User: An aspartate on a target loop sits between two of the binder's arginines. What surrounds it?

The target, a betaproteobacterial methylated-DNA--[protein]-cysteine S-methyltransferase: MAKHEKKYQARMSAPFAVLGIRTEEDWLTEIDYLPINTLLQKPDTPLAKEVCAQLRAYLLDPKFIFDLSLHISGTVHQRRVWQKIQEVPSGQTSSYAEIATVIHSAPRAVGRACGANKIPIIIPCHRIIAKDGGLGGFMNASEGNPLEIKRWLLKHESI

The starting 92-residue minibinder: ELSPAEEEKVRAALRRHGNPNLERLEDRMRGMSPPEAARRLRRAKRKLLIQAAWLFRRLGFGPAAQRRLRAEFRRALRAIARRHGLPPRVVR

The predicted pose of the binder on its target:
Amino acid sequence: MAKHEKKYQARMSAPFAVLGIRTEEDWLTEIDYLPINTLLQKPDTPLAKEVCAQLRAYLLDPKFIFDLSLHISGTVHQRRVWQKIQEVPSGQTSSYAEIATVIHSAPRAVGRACGANKIPIIIPCHRIIAKDGGLGGFMNASEGNPLEIKRWLLKHESI
Amino acid sequence: ELSPAEEEKVRAALRRHGNPNLERLEDRMRGMSPPEAARRLRRAKRKLLIQAAWLFRRLGFGPAAQRRLRAEFRRALRAIARRHGLPPRVVR
Repeated sequence: MAKHEKKYQARMSAPFAVLGIRTEEDWLTEIDYLPINTLLQKPDTPLAKEVCAQLRAYLLDPKFIFDLSLHISGTVHQRRVWQKIQEVPSGQTSSYAEIATVIHSAPRAVGRACGANKIPIIIPCHRIIAKDGGLGGFMNASEGNPLEIKRWLLKHESI
Repeated sequence: ELSPAEEEKVRAALRRHGNPNLERLEDRMRGMSPPEAARRLRRAKRKLLIQAAWLFRRLGFGPAAQRRLRAEFRRALRAIARRHGLPPRVVR
């Protein structure tokens, strides 16, 4: 399953990256942060077009609420973390410690699950920060500045 | 029972955090077939209620105010369903 070149159904521009979008059948499965100079790719399926449309709506309005079918592979623990993250609305944050308490886990384990998030932005791991206000870690983007992307998203949401 | 100050806080929270999202949802449903609109409404309902519950708890609303807010959200979602020709049971 590990491939050096992923097949995307779209690659769309954002101020901080090119977003590589992977869909399978009726589900969104991955969003990758690609270098800003990556060649764009128009969506050619109804689902890929809808994903792009919603991402653009969010880029224009940070309060936009995504409405997409997601398919996310992960451990039971990872899926619990990702479910709790989705409860945090735009303009708000939670901490790794707060999430860990709610699901009976540990902050470092929550941080690792956030780093494994395959669908960032839509599963808003950028809204999870350290209890002292520090950003903590962020997604392993393919290239670029992961913490800079997190700062951009938080600023976009007026945090 | 809510005091007048609590009532105003509930109304303000609905205006600021609820009504715009309900309006965005309805805008996106325009032009959809009834089955598509129903699927969108059900999915959005779950997300809206979950995020509203998180936020209202963080804002310190007590149980009575939270019940009022949830009831108002469900009532508004049912009204949206009716305007789009969907049965109210789409919003339970």

Advisor: That is the target's D67, on a loop with I65. Both binder helices meet this loop, and the second continues across the target's E87 and P89 to E98. Every structure and binding effect here is computed rather than measured.

User: What does R43->H do, on the binder's second helix?

Advisor: It is predicted to diminish binding sharply. R43 forms a salt bridge with the target's D67 and a hydrogen bond with S69. Histidine, shorter and mostly neutral, probably cannot replace them, and the candidate has no reliable placement.

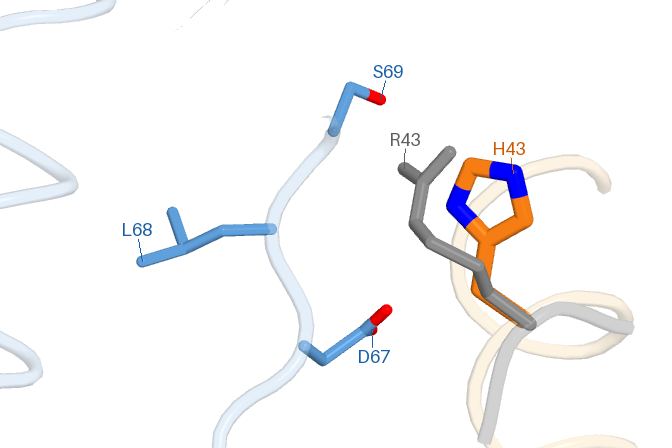
R43->H beside D67, L68 and S69, with the old side chain gray, the new one orange and target residues blue. Each close-up shows one of several predicted models, with close polar atoms joined by dashes; the text goes by what most predictions agree on, which may be fewer bonds.

User: And R24->K on the first helix, with K47->Y on the second?

Advisor: The pair comes out far behind in the prediction. R24 pairs with the target's D61, while K47 lies against I65 and hydrogen-bonds to the F66 backbone. No dependable pose emerges, and either mutation could be responsible.

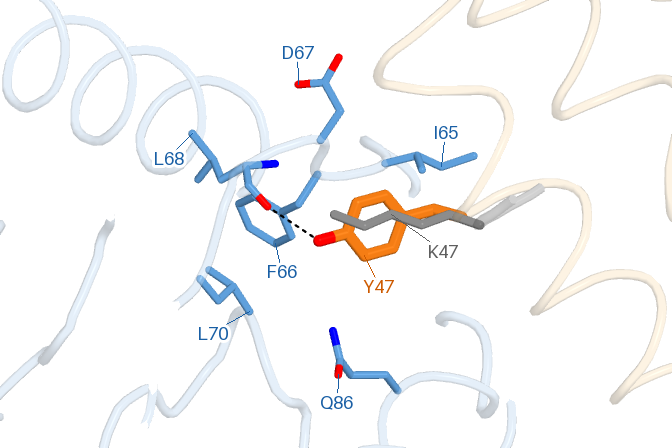
K47->Y near the target's I65, F66 and D67.

User: What about R28->K, on the first helix?

Advisor: It is computed to be strongly unfavorable. R28 bridges to the target's E50 and rests against Q54 and F64. Lysine keeps the charge, yet the docking becomes uncertain, so charge alone seems insufficient.

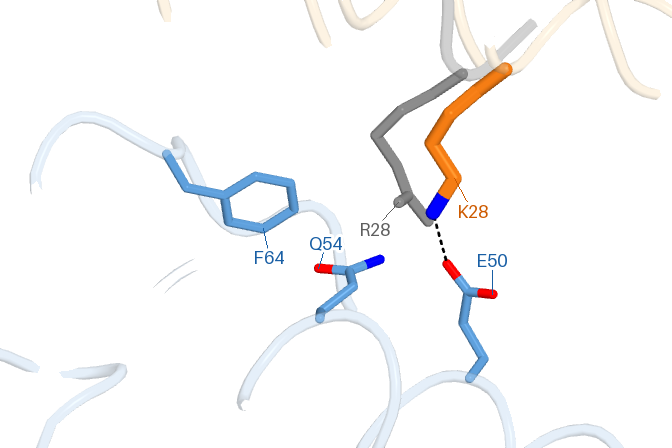
R28->K with the target's E50, Q54 and F64.

User: How does W54->K fare, on the second helix?

Advisor: It is expected to reduce affinity greatly. W54 covers the target's E87, V88, P89, Q92 and T93. A thin, flexible lysine presumably cannot match that broad ring, and no convincing complex results.

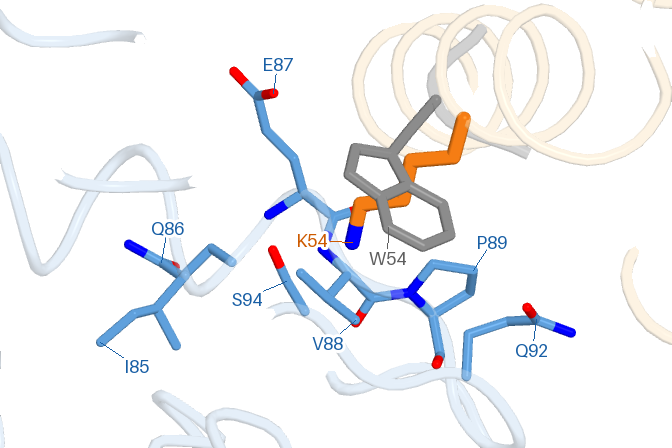
W54->K laid onto the earlier pose, near the target's E87, P89 and Q92.

User: Suppose R28->L comes with K47->R.

Advisor: That candidate comes out behind in the prediction. L28 still touches the target's F64 but gives up E50 and Q54, while R47 keeps lysine's contacts. The contacts do not explain why this setback is smaller than with K28.

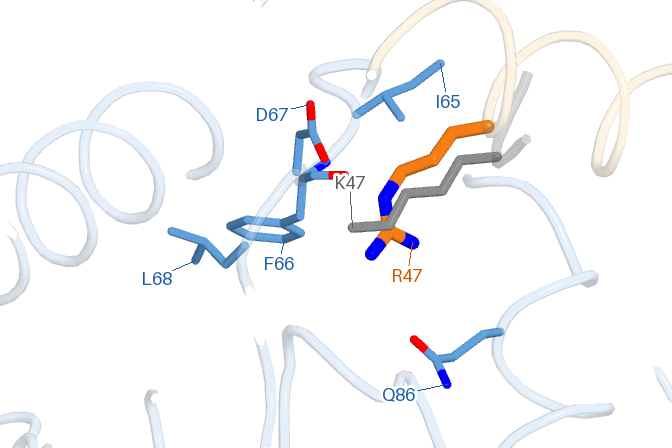
K47->R beside the target's I65 and F66.

User: What happens with W54->N?

Advisor: A large drop in binding is predicted, with no trustworthy pose. Asparagine, like lysine, lacks the wide face that tryptophan lays over the target's P89 and its neighbors, which suggests that coverage matters.

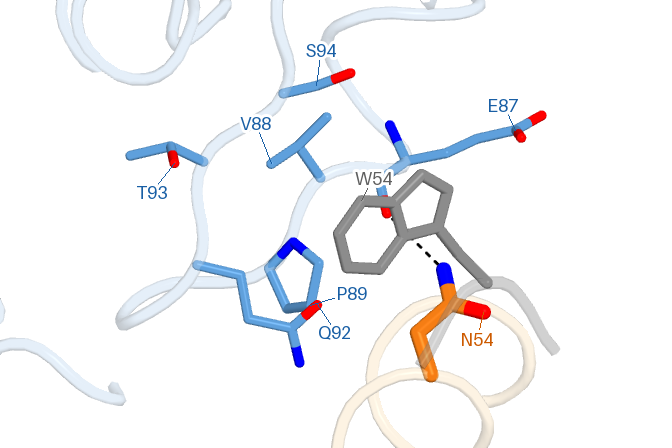
W54->N facing the target's E87, V88, P89 and Q92.

User: And R40->K with I50->K, both on the second helix?

Advisor: Together they are computed to be unfavorable. R40 reaches the target's E50 and D67, whereas K40 holds only D67. I50 rests on E87, which K50 scarcely grazes despite its opposite charge. Either loss may contribute.

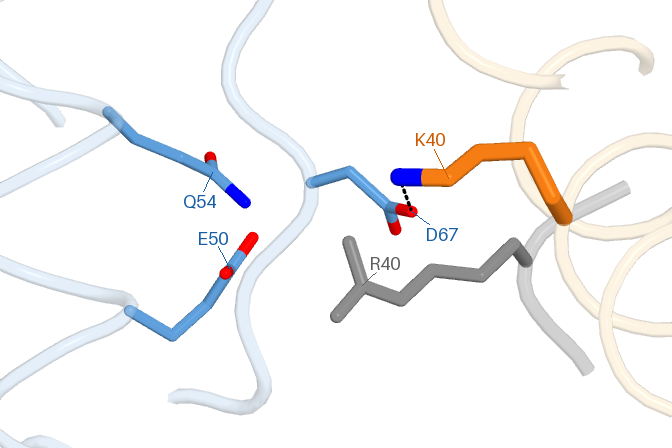
R40->K with the target's E50, Q54 and D67.

User: What about Q51->F with L55->A, further along that helix?

Advisor: Affinity is expected to fall steeply. Q51 hydrogen-bonds to the target's Q86 backbone and lies against E87 and P89, and L55 touches Q92. Phenylalanine cannot make that bond and alanine has little reach, but without a credible pose the cause stays open.

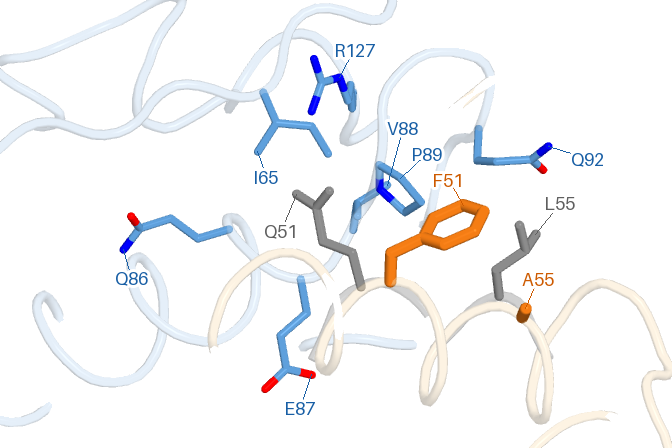
Q51->F and L55->A near the target's Q86, P89 and Q92.

User: What does K47->R do alone?

Advisor: It is predicted to diminish binding. Arginine keeps the contact with the target's I65 and the F66 backbone bond, and also leans on F66, but the binder's Q51 loses touch with E87. The larger head group may shift the helix. The starting design remains the current lead.

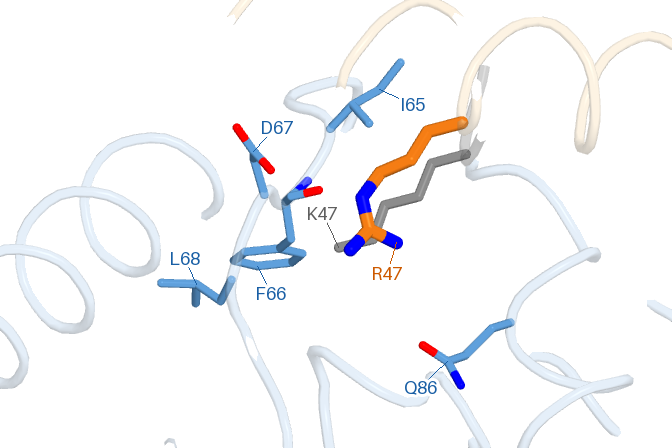
K47->R near the target's I65, F66 and Q86.

User: And A44->V, on the second helix?

Advisor: This is predicted to boost binding. Alanine hardly reaches the target's D67, while valine sits against it, probably filling a gap. The binder's N21 gains a bond to the K63 backbone and contact with F64, although R24, R28 and Q51 shed some packing and R16 nears the like-charged K63. This candidate becomes the current lead.

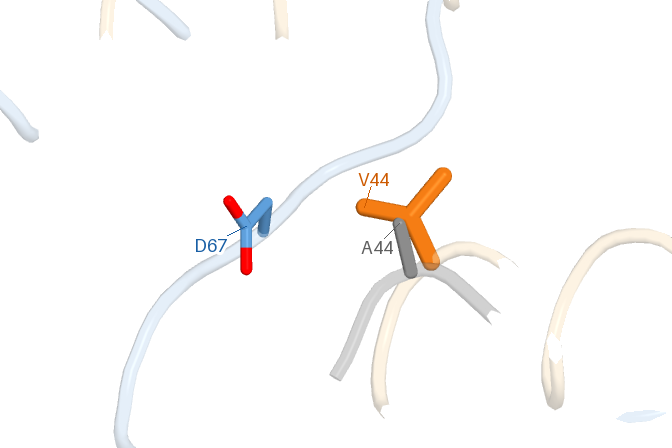
A44->V beside the target's D67.

User: What of R24->Q with R46->Q, one on each helix?

Advisor: The prediction is essentially unchanged. Q24 trades the salt bridge with the target's D61 for hydrogen bonds to D61 and the K63 and I65 backbone, while the binder's N21 loses its K63 bond. These changes may cancel. Position 46 has no lasting contact either way, and neither mutation is kept.

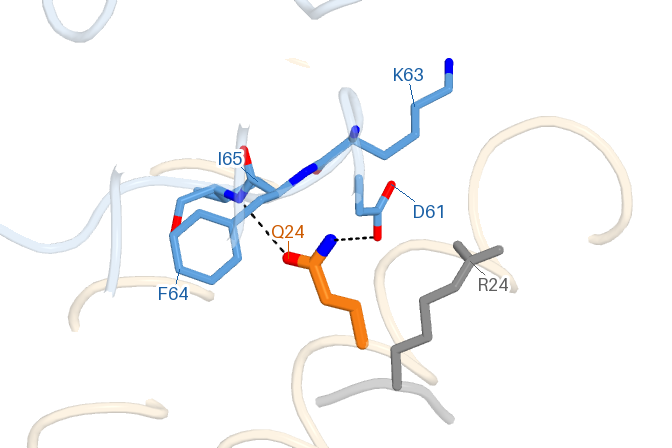
R24->Q near the target's D61, K63, F64 and I65, with the old binder laid onto the new pose.

User: How about H17->F on the first helix, with R58->P on the second?

Advisor: The combination comes out ahead in the prediction. H17 touches the target's K63, and F17 adds I65, a natural partner for a nonpolar ring. P58 forfeits arginine's bond to the T93 backbone and its salt bridge with E98, only brushing Q92. The binder's W54 gains a bond to the E87 backbone, and R16 leaves K63. F17 plausibly helps, though it is not isolated. Both mutations enter the current lead.

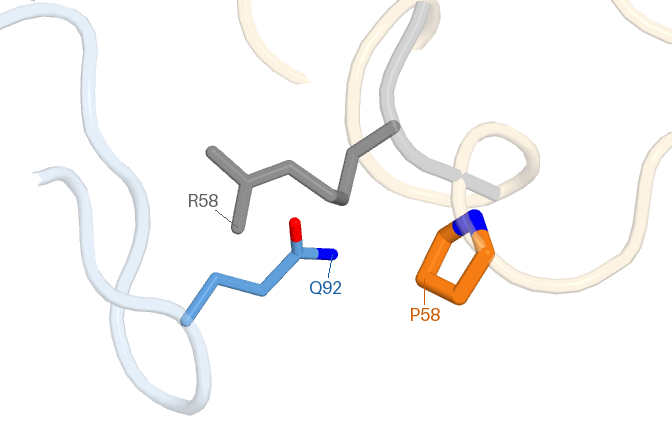
R58->P near the target's Q92, with the old binder laid onto the new pose.

User: And R24->Y together with R43->H?

Advisor: They are computed to be highly unfavorable. Y24 hydrogen-bonds to the target's D61 but loses the salt bridge. H43 merely touches D67, without the charge pairing or the S69 bond, and the binder's R40, V44 and K47 also lose contacts with that loop. This echoes R43->H alone, though Y24 may add to the cost.

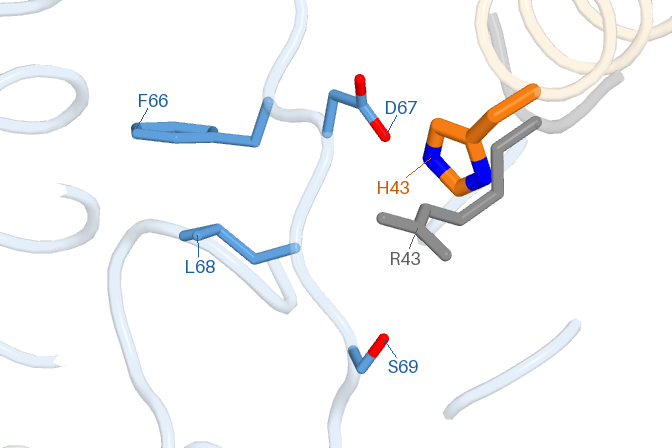
R43->H beside the target's D67, L68 and S69.

User: What about N21->Y on the first helix, with Q51->K?

Advisor: That is expected to reduce affinity severely. N21 hydrogen-bonds to the target's K63 and I65 backbone, in a spot that may be too tight for tyrosine, and Q51 rests on P89. The candidate finds no well-defined pose, so the two effects cannot be separated.

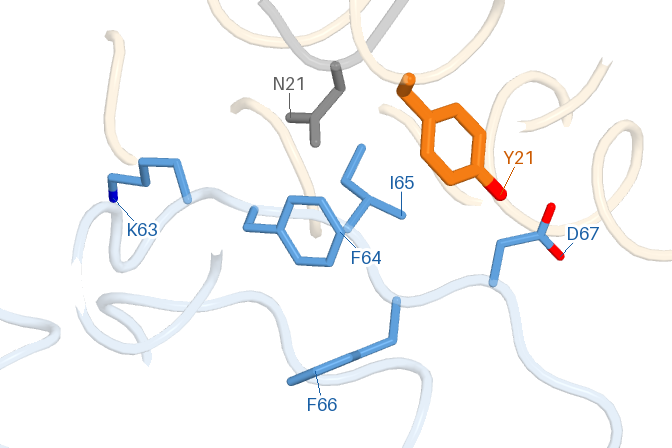
N21->Y near the target's K63, F64 and I65.

User: And R15->E on the first helix, with P58->R?

Advisor: This pair is expected to enhance affinity. R58 regains the target's T93 backbone and E98, while the binder's Q51 recovers Q86 and E87, and L55 recovers Q92. Position 15 makes no persistent contact before or after. The restored arginine is the likelier cause, but glutamate could act through overall charge. Both are kept.

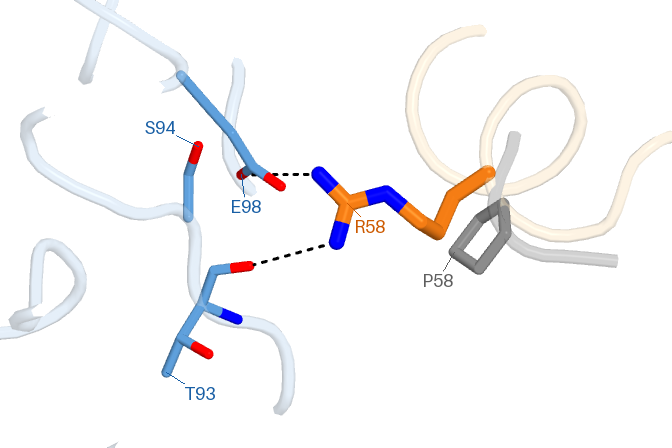
P58->R with the target's T93, S94 and E98, the old binder laid onto the new pose.

User: Which design is best overall, and what does this target want?

Advisor: That last candidate, which differs from the start by R15->E, H17->F and A44->V. It comes out far ahead of it in the prediction, with a confidently modelled interface.

Its sequence: ELSPAEEEKVRAALERFGNPNLERLEDRMRGMSPPEAARRLRRVKRKLLIQAAWLFRRLGFGPAAQRRLRAEFRRALRAIARRHGLPPRVVR

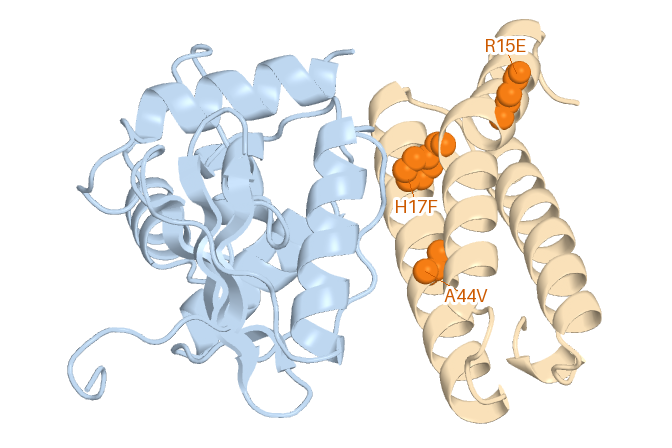
The final complex, with the target pale blue, the binder pale orange and side chains that differ from the start as orange spheres.

The predictions favor surrounding the target's D67 with binder arginines at 28, 40 and 43 and a valine at 44. The target's I65 suits nonpolar neighbors, F17 and L48, with N21 and K47 bonding to the loop's backbone. Near D61, R24 serves, and glutamine appears tolerable. Across E87 to Q92, the predictions favor the broad ring of W54 with I50, Q51 and L55, and R58 reaching E98.

They disfavor histidine at 43, lysine or asparagine at 54, and even the charge-preserving R28->K and K47->R. Tyrosine at 21, 24 or 47, lysine at 24, 40, 50 or 51, leucine at 28, phenylalanine at 51 and alanine at 55 are also suspect, though each appears only alongside another mutation.